Biochemist: The target is 2-C-methyl-D-erythritol 2,4-cyclodiphosphate synthase from unclassified Gammaproteobacteria.

Target sequence: MRVGFGFDTHELEKGTSIRLGGIDIPSDYSIIAHSDGDIVFHACADAIYGALAIGDIGEHFPDTKKSNENIDSAIILNHAIEKTESMGFCVNNIDITIILESPKISKYKKEIVINLSQILKTDVKNVSLKASTSEKLGFIGKNLGLTCYSIVSLLMKNS

Starting minibinder sequence: GALIERLERQIAQQLQRVMEAMDIYARSPAGSKDGKRNYRERAKAIKRLRRLARKFNREEDKQQ

Structural biologist: Every structure and binding effect discussed here is predicted, not measured.

Biochemist: The first candidate is M19D, in the binder's first helix, where the methionine rests against target Y149. What happens?

Structural biologist: It is computed to be strongly unfavorable. Aspartate hydrogen-bonds to Y149, and binder R42 loses contact with target F7. The new bond probably cannot repay the cost of replacing nonpolar packing with a partly buried charge.

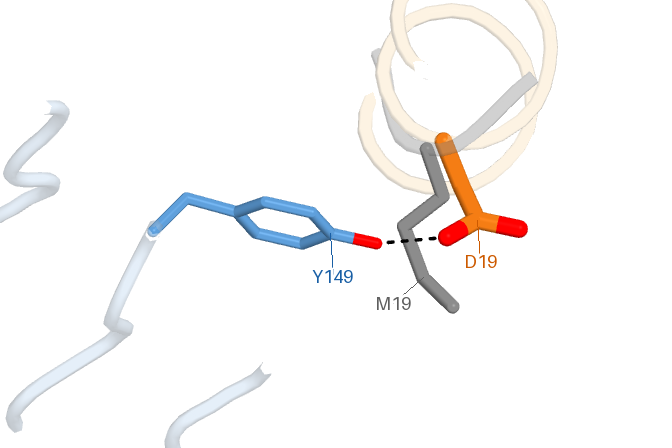
M19D beside target Y149, with the old side chain gray, the new one orange and the target blue. Dashes in these pictures mark polar contacts in a single prediction; the discussion ignores those that don't recur across predictions.

Biochemist: Binder A30, in the loop between the helices, only grazes target F139 and L144. What about A30P?

Structural biologist: The computed effect is neutral, so the starting design stays. Proline settles against target G138 and F139, but binder S28 loses its backbone hydrogen bond to F139, perhaps cancelling the gain.

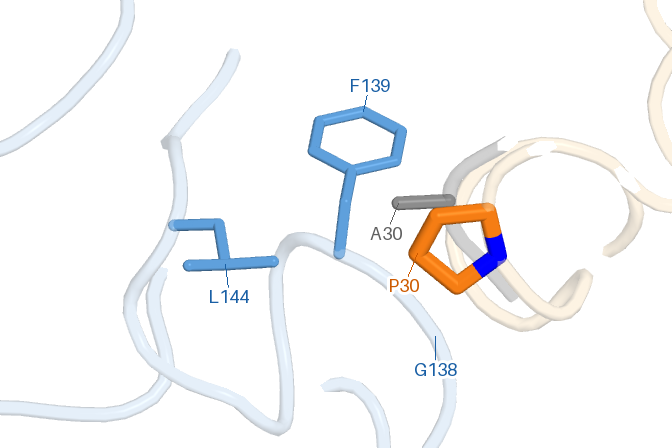
A30P with target G138, F139 and L144.

Biochemist: In the binder's second helix, A53 brushes target V3, while N57 touches target R2 and hydrogen-bonds to the V3 backbone. How does A53L with N57G fare?

Structural biologist: That pair is computed to be highly unfavorable. Leucine meets target V3 and G4, but glycine loses both asparagine contacts, and binder L15 and M22 leave target F5. The missing bond and glycine's poor helix propensity are plausible causes, though neither substitution is isolated.

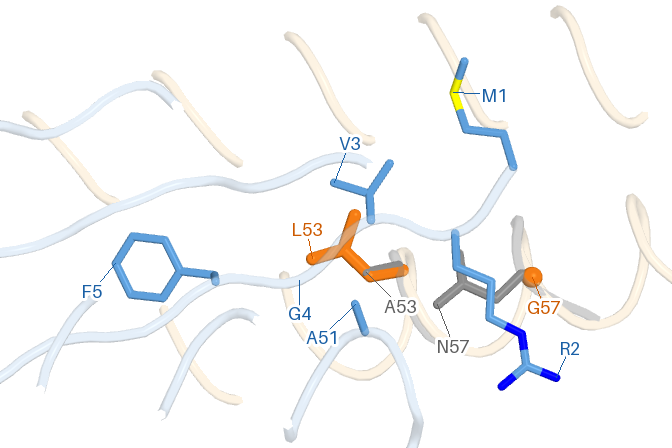
A53L and N57G near target M1 through F5.

Biochemist: Next, N57W replaces that same asparagine, and E60I replaces a glutamate that lies against target M1 and bonds to its backbone.

Structural biologist: Together they are computed to be strongly unfavorable, and no reliable binding pose emerges. Removing two polar side chains that bond to the target backbone may unfasten this end of the helix.

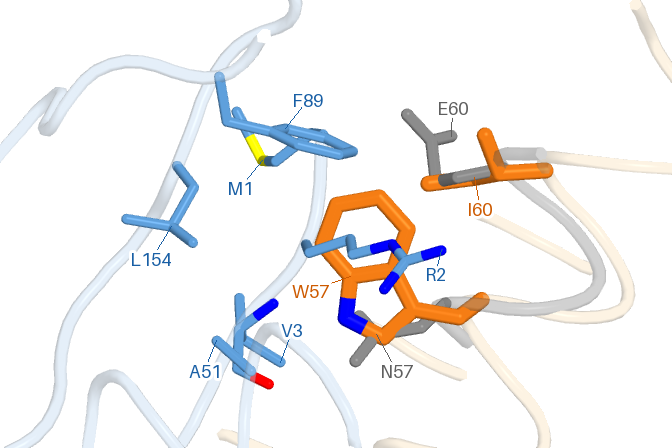
N57W and E60I laid onto the earlier design's pose, near target M1, R2 and V3.

Biochemist: Binder R27 touches target S134 and L137 and shares a backbone hydrogen bond with G138. What if R27Q accompanies E60D, at the target M1 contact?

Structural biologist: This candidate is computed to be very unfavorable. Both new residues keep the old contacts, so the contacts do not explain the result.

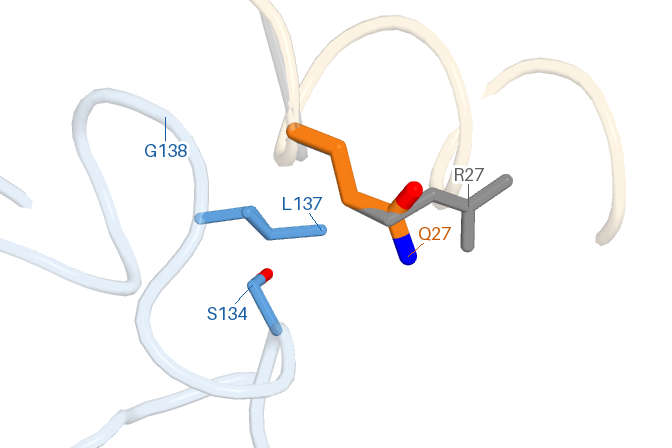
R27Q with target S134, L137 and G138.

Biochemist: V18, in the binder's first helix, leans on target F5. What does V18I do?

Structural biologist: It is computed to be sharply unfavorable. Isoleucine keeps F5 and reaches target Y149, but binder M22 loses target F5 and F7, and binder S28 loses its backbone bond. The extra bulk may disturb how the helix sits.

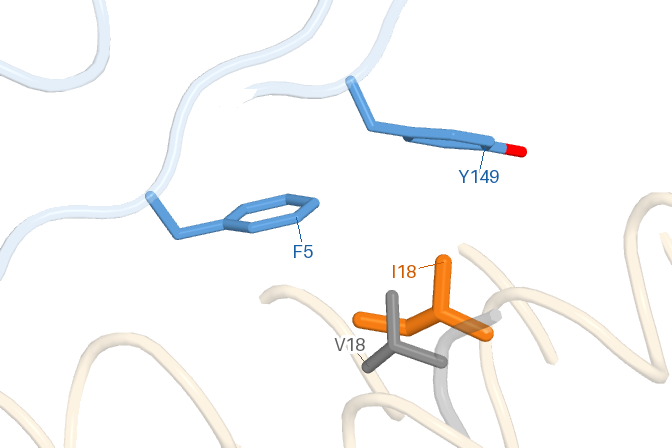
V18I with target F5 and Y149.

Biochemist: Binder R50 bonds to the backbone of target F5 and forms a salt bridge with target D46. How about R50H plus N57W, at the target R2 and V3 contact?

Structural biologist: The combination is computed to be strongly unfavorable, and the binder cannot be placed with confidence. Histidine is shorter than arginine and mostly uncharged, while tryptophan lacks asparagine's amide, so both polar anchors may be lost.

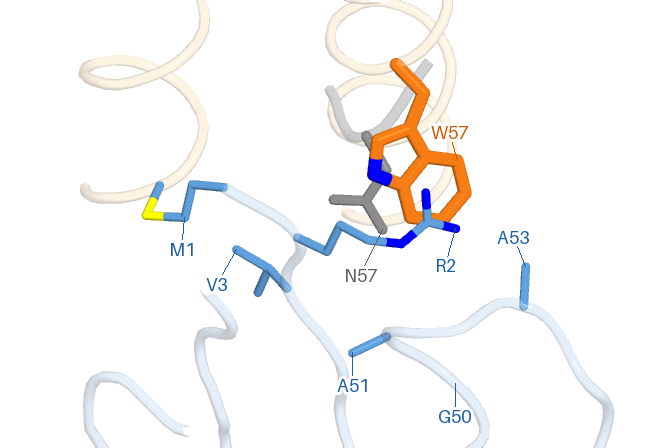
N57W near target M1, R2, V3 and A51.

Biochemist: Still from the starting design, A53M changes the alanine that brushes target V3. What is the result?

Structural biologist: It is computed to be favorable and becomes the best design so far. Methionine lies along target V3, G4 and F5. Its flexible, nonpolar chain probably fills space over the strand that alanine leaves empty.

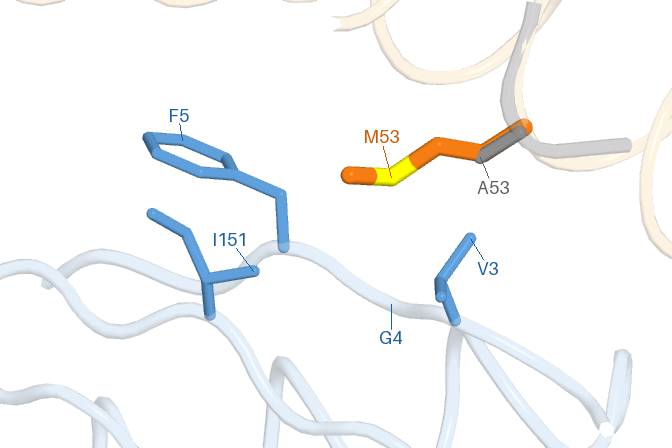
A53M with target V3, G4, F5 and I151.

Biochemist: With M53 carried forward, binder R27 contacts target L137 and G138, while binder R42 touches target F7 and hydrogen-bonds to T9. What about R27E with R42Y?

Structural biologist: They are computed to be unfavorable. Packing against L137 and F7 survives, but the hydrogen bonds to G138 and T9 disappear, and binder M22 shifts from target F5 and F7 toward I99 and T147. Those changes or the loss of positive charge could be responsible.

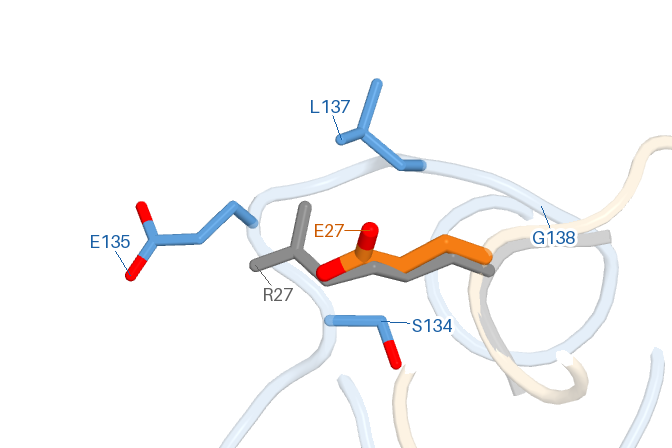
R27E with target S134, E135, L137 and G138.

Biochemist: Binder S28 makes that backbone bond with target F139, and binder D61 forms a salt bridge with target R2. How do S28A and D61E do together?

Structural biologist: The pair is computed to be unfavorable. Alanine has no lasting target contact, although binder A26 takes over the F139 bond, and glutamate scarcely meets R2. The salt bridge may depend on side-chain length as well as charge, but either substitution could contribute.

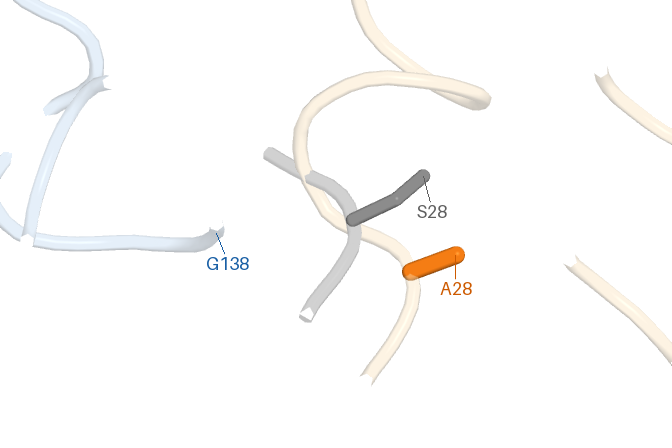
S28A near target G138.

Biochemist: In the binder loop, P29 only skims target G138 and F139. And P29F?

Structural biologist: That is computed to be neutral and is not kept. The ring rests on target G138 and K142, but losing proline's rigidity may offset the added packing.

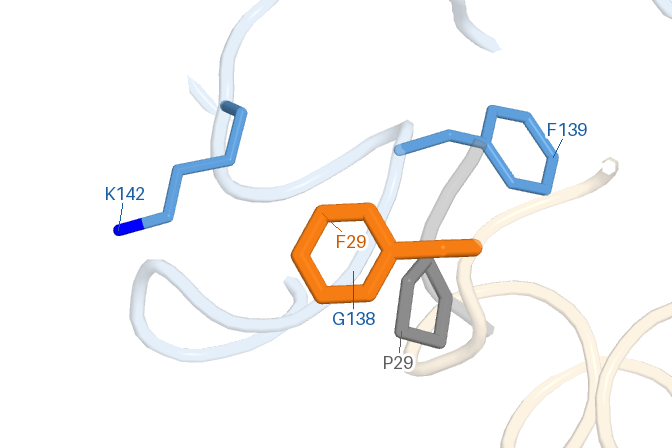
P29F with target G138, F139 and K142.

Biochemist: Binder A26 touches target I140, and binder M53 spans target V3 to F5. What comes of A26M with M53I?

Structural biologist: The effect is computed to be highly unfavorable. M26 adds target I99 and T147, but I53 retains only V3, and binder R50 and R42 lose their hydrogen bonds to target F5 and T9. Short, branched isoleucine may fit the strand poorly, though crowding at position 26 is also possible.

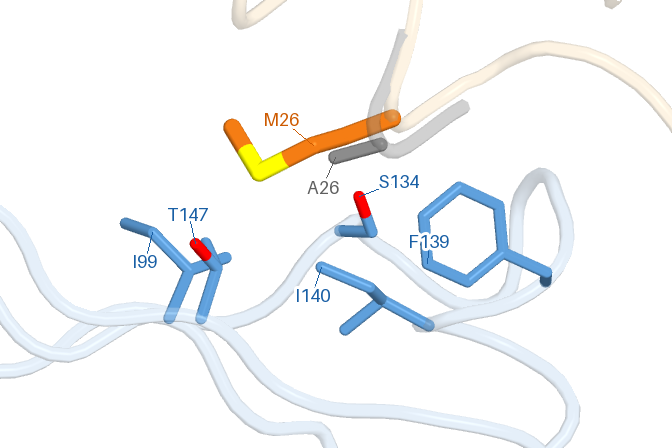
A26M with target I99, I140 and T147.

Biochemist: Binder M22 sits against target F5, F7 and Y149. Suppose M22I is combined with A30P, at the alanine grazing target F139 and L144.

Structural biologist: This candidate is computed to be favorable, so both join M53 in the best design so far. Isoleucine keeps F7 and Y149, proline meets target G138 and F139, and the F139 backbone bond passes from binder S28 to A26. Since A30P alone is neutral in the starting design, a snugger isoleucine fit may matter, but the two could also cooperate.

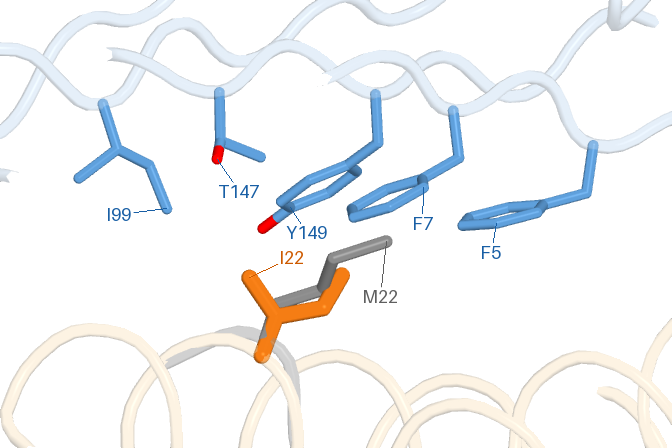
M22I with target F5, F7 and Y149.

Biochemist: In that design, binder R42 lies against target F7 without bonding to T9. What does R42M change?

Structural biologist: It is computed to be about neutral, and arginine stays. Methionine also touches F7, suggesting that the nonpolar stretch of the side chain is enough here.

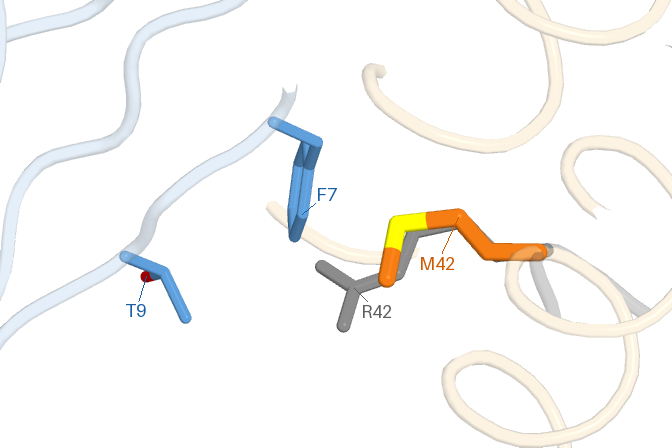
R42M with target F7 and T9.

Biochemist: What about N57L alone, where the binder's asparagine meets target R2 and the V3 backbone?

Structural biologist: It is computed to be strongly unfavorable, leaving no trustworthy pose. Leucine is similar in size, but its side chain cannot hydrogen-bond. A need for the amide would also fit the candidates carrying glycine or tryptophan here.

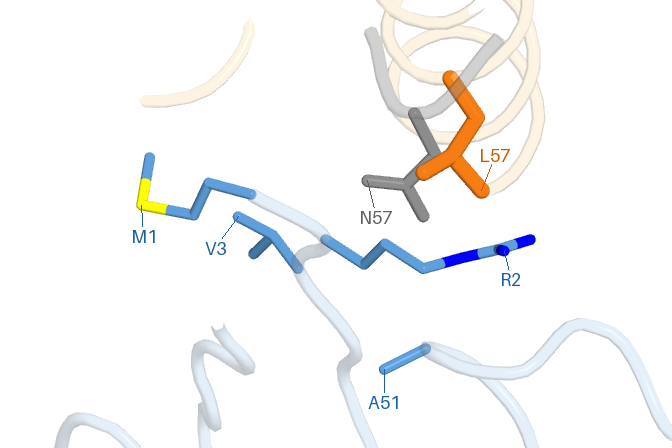
N57L near target M1, R2, V3 and A51.

Biochemist: Binder Y25 touches target F139, while binder P29 now has no persistent target contact. How does Y25W with P29F turn out?

Structural biologist: The pair is computed to be favorable and enters the best design so far. Tryptophan spans target F7, T9, F139 and T147, phenylalanine covers target G138, F139 and K142, and the F139 backbone bond returns to binder S28. The broad indole may help by bridging the strands and F139. P29F alone is neutral in an earlier design, but Y25W is not isolated.

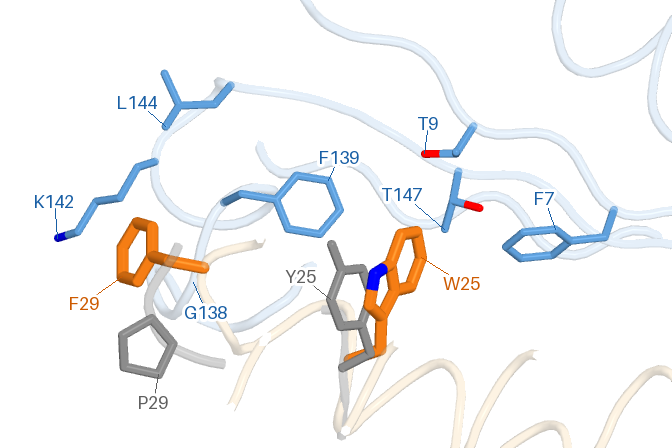
Y25W and P29F with target F7, T9, G138, F139, K142 and T147.

Biochemist: Next come M53G, at the methionine along target V3 to F5, and Q64I, where the binder's tail touches target M156.

Structural biologist: They are computed to be unfavorable. Isoleucine maintains the M156 contact, whereas glycine hardly reaches V3. Lost packing and a more flexible helix are likely reasons, although Q64I may contribute.

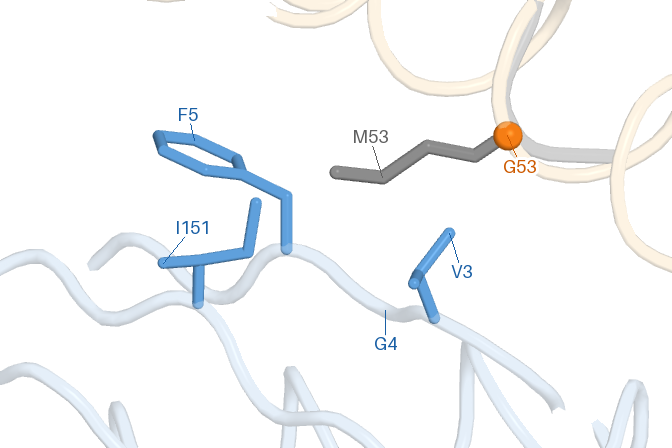
M53G with target V3, G4, F5 and I151.

Biochemist: Binder R27 now rests on target L137. What is the effect of R27K?

Structural biologist: It is computed to be neutral, so arginine remains. Lysine keeps L137, touches target S134 and forms a salt bridge with target E135. Such a bridge may add little if water competes for the charges.

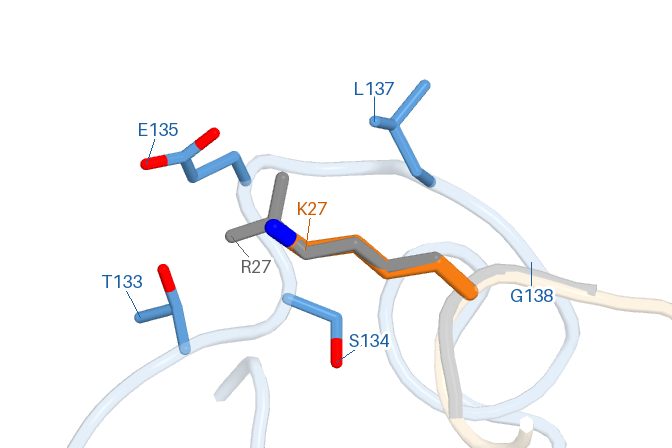
R27K with target S134, E135 and L137.

Biochemist: Which design is best overall?

Structural biologist: The one carrying M22I, Y25W, P29F, A30P and A53M. It is computed to be far more favorable than the start, with a confidently predicted interface.

Final sequence: GALIERLERQIAQQLQRVMEAIDIWARSFPGSKDGKRNYRERAKAIKRLRRLMRKFNREEDKQQ

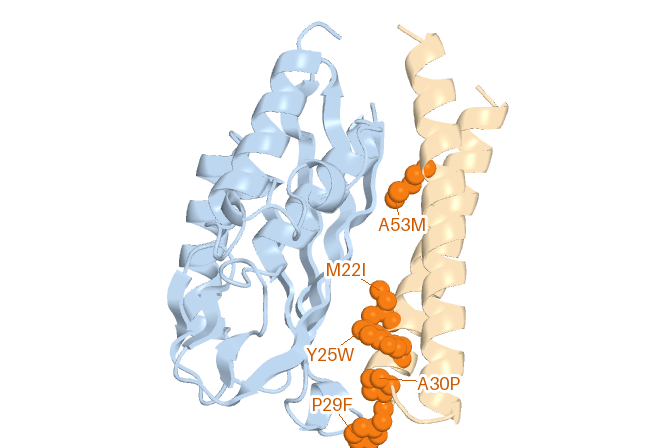
The whole final complex, with the target pale blue, the binder pale orange and side chains that differ from the start as orange spheres.

Biochemist: So what does this target want from a binder?

Structural biologist: The predictions favor nonpolar cover over the target's strands, especially F5, F7 and Y149. Binder L15, V18, M19, I22, I46 and L49 supply it, with a long, flexible methionine at 53 reaching target V3 to F5. Around target F139, they favor binder W25 and F29 together, alongside P30 and a backbone hydrogen bond from S28.

They also favor keeping the second helix's polar anchors. The evidence is clearest for binder N57 bonding to the target V3 backbone. Binder R50, E60 and D61, which meet target D46, M1 and R2 respectively, have support only from paired substitutions. Lysine at binder position 27 and methionine at 42 are tolerated.

Predicted binding suffers with aspartate at binder position 19, isoleucine at 18 or leucine at 57, and in pairs that shorten M53 or remove the positive charge at 27. Added contacts alone do not ensure a predicted gain, particularly when existing ones are lost in exchange.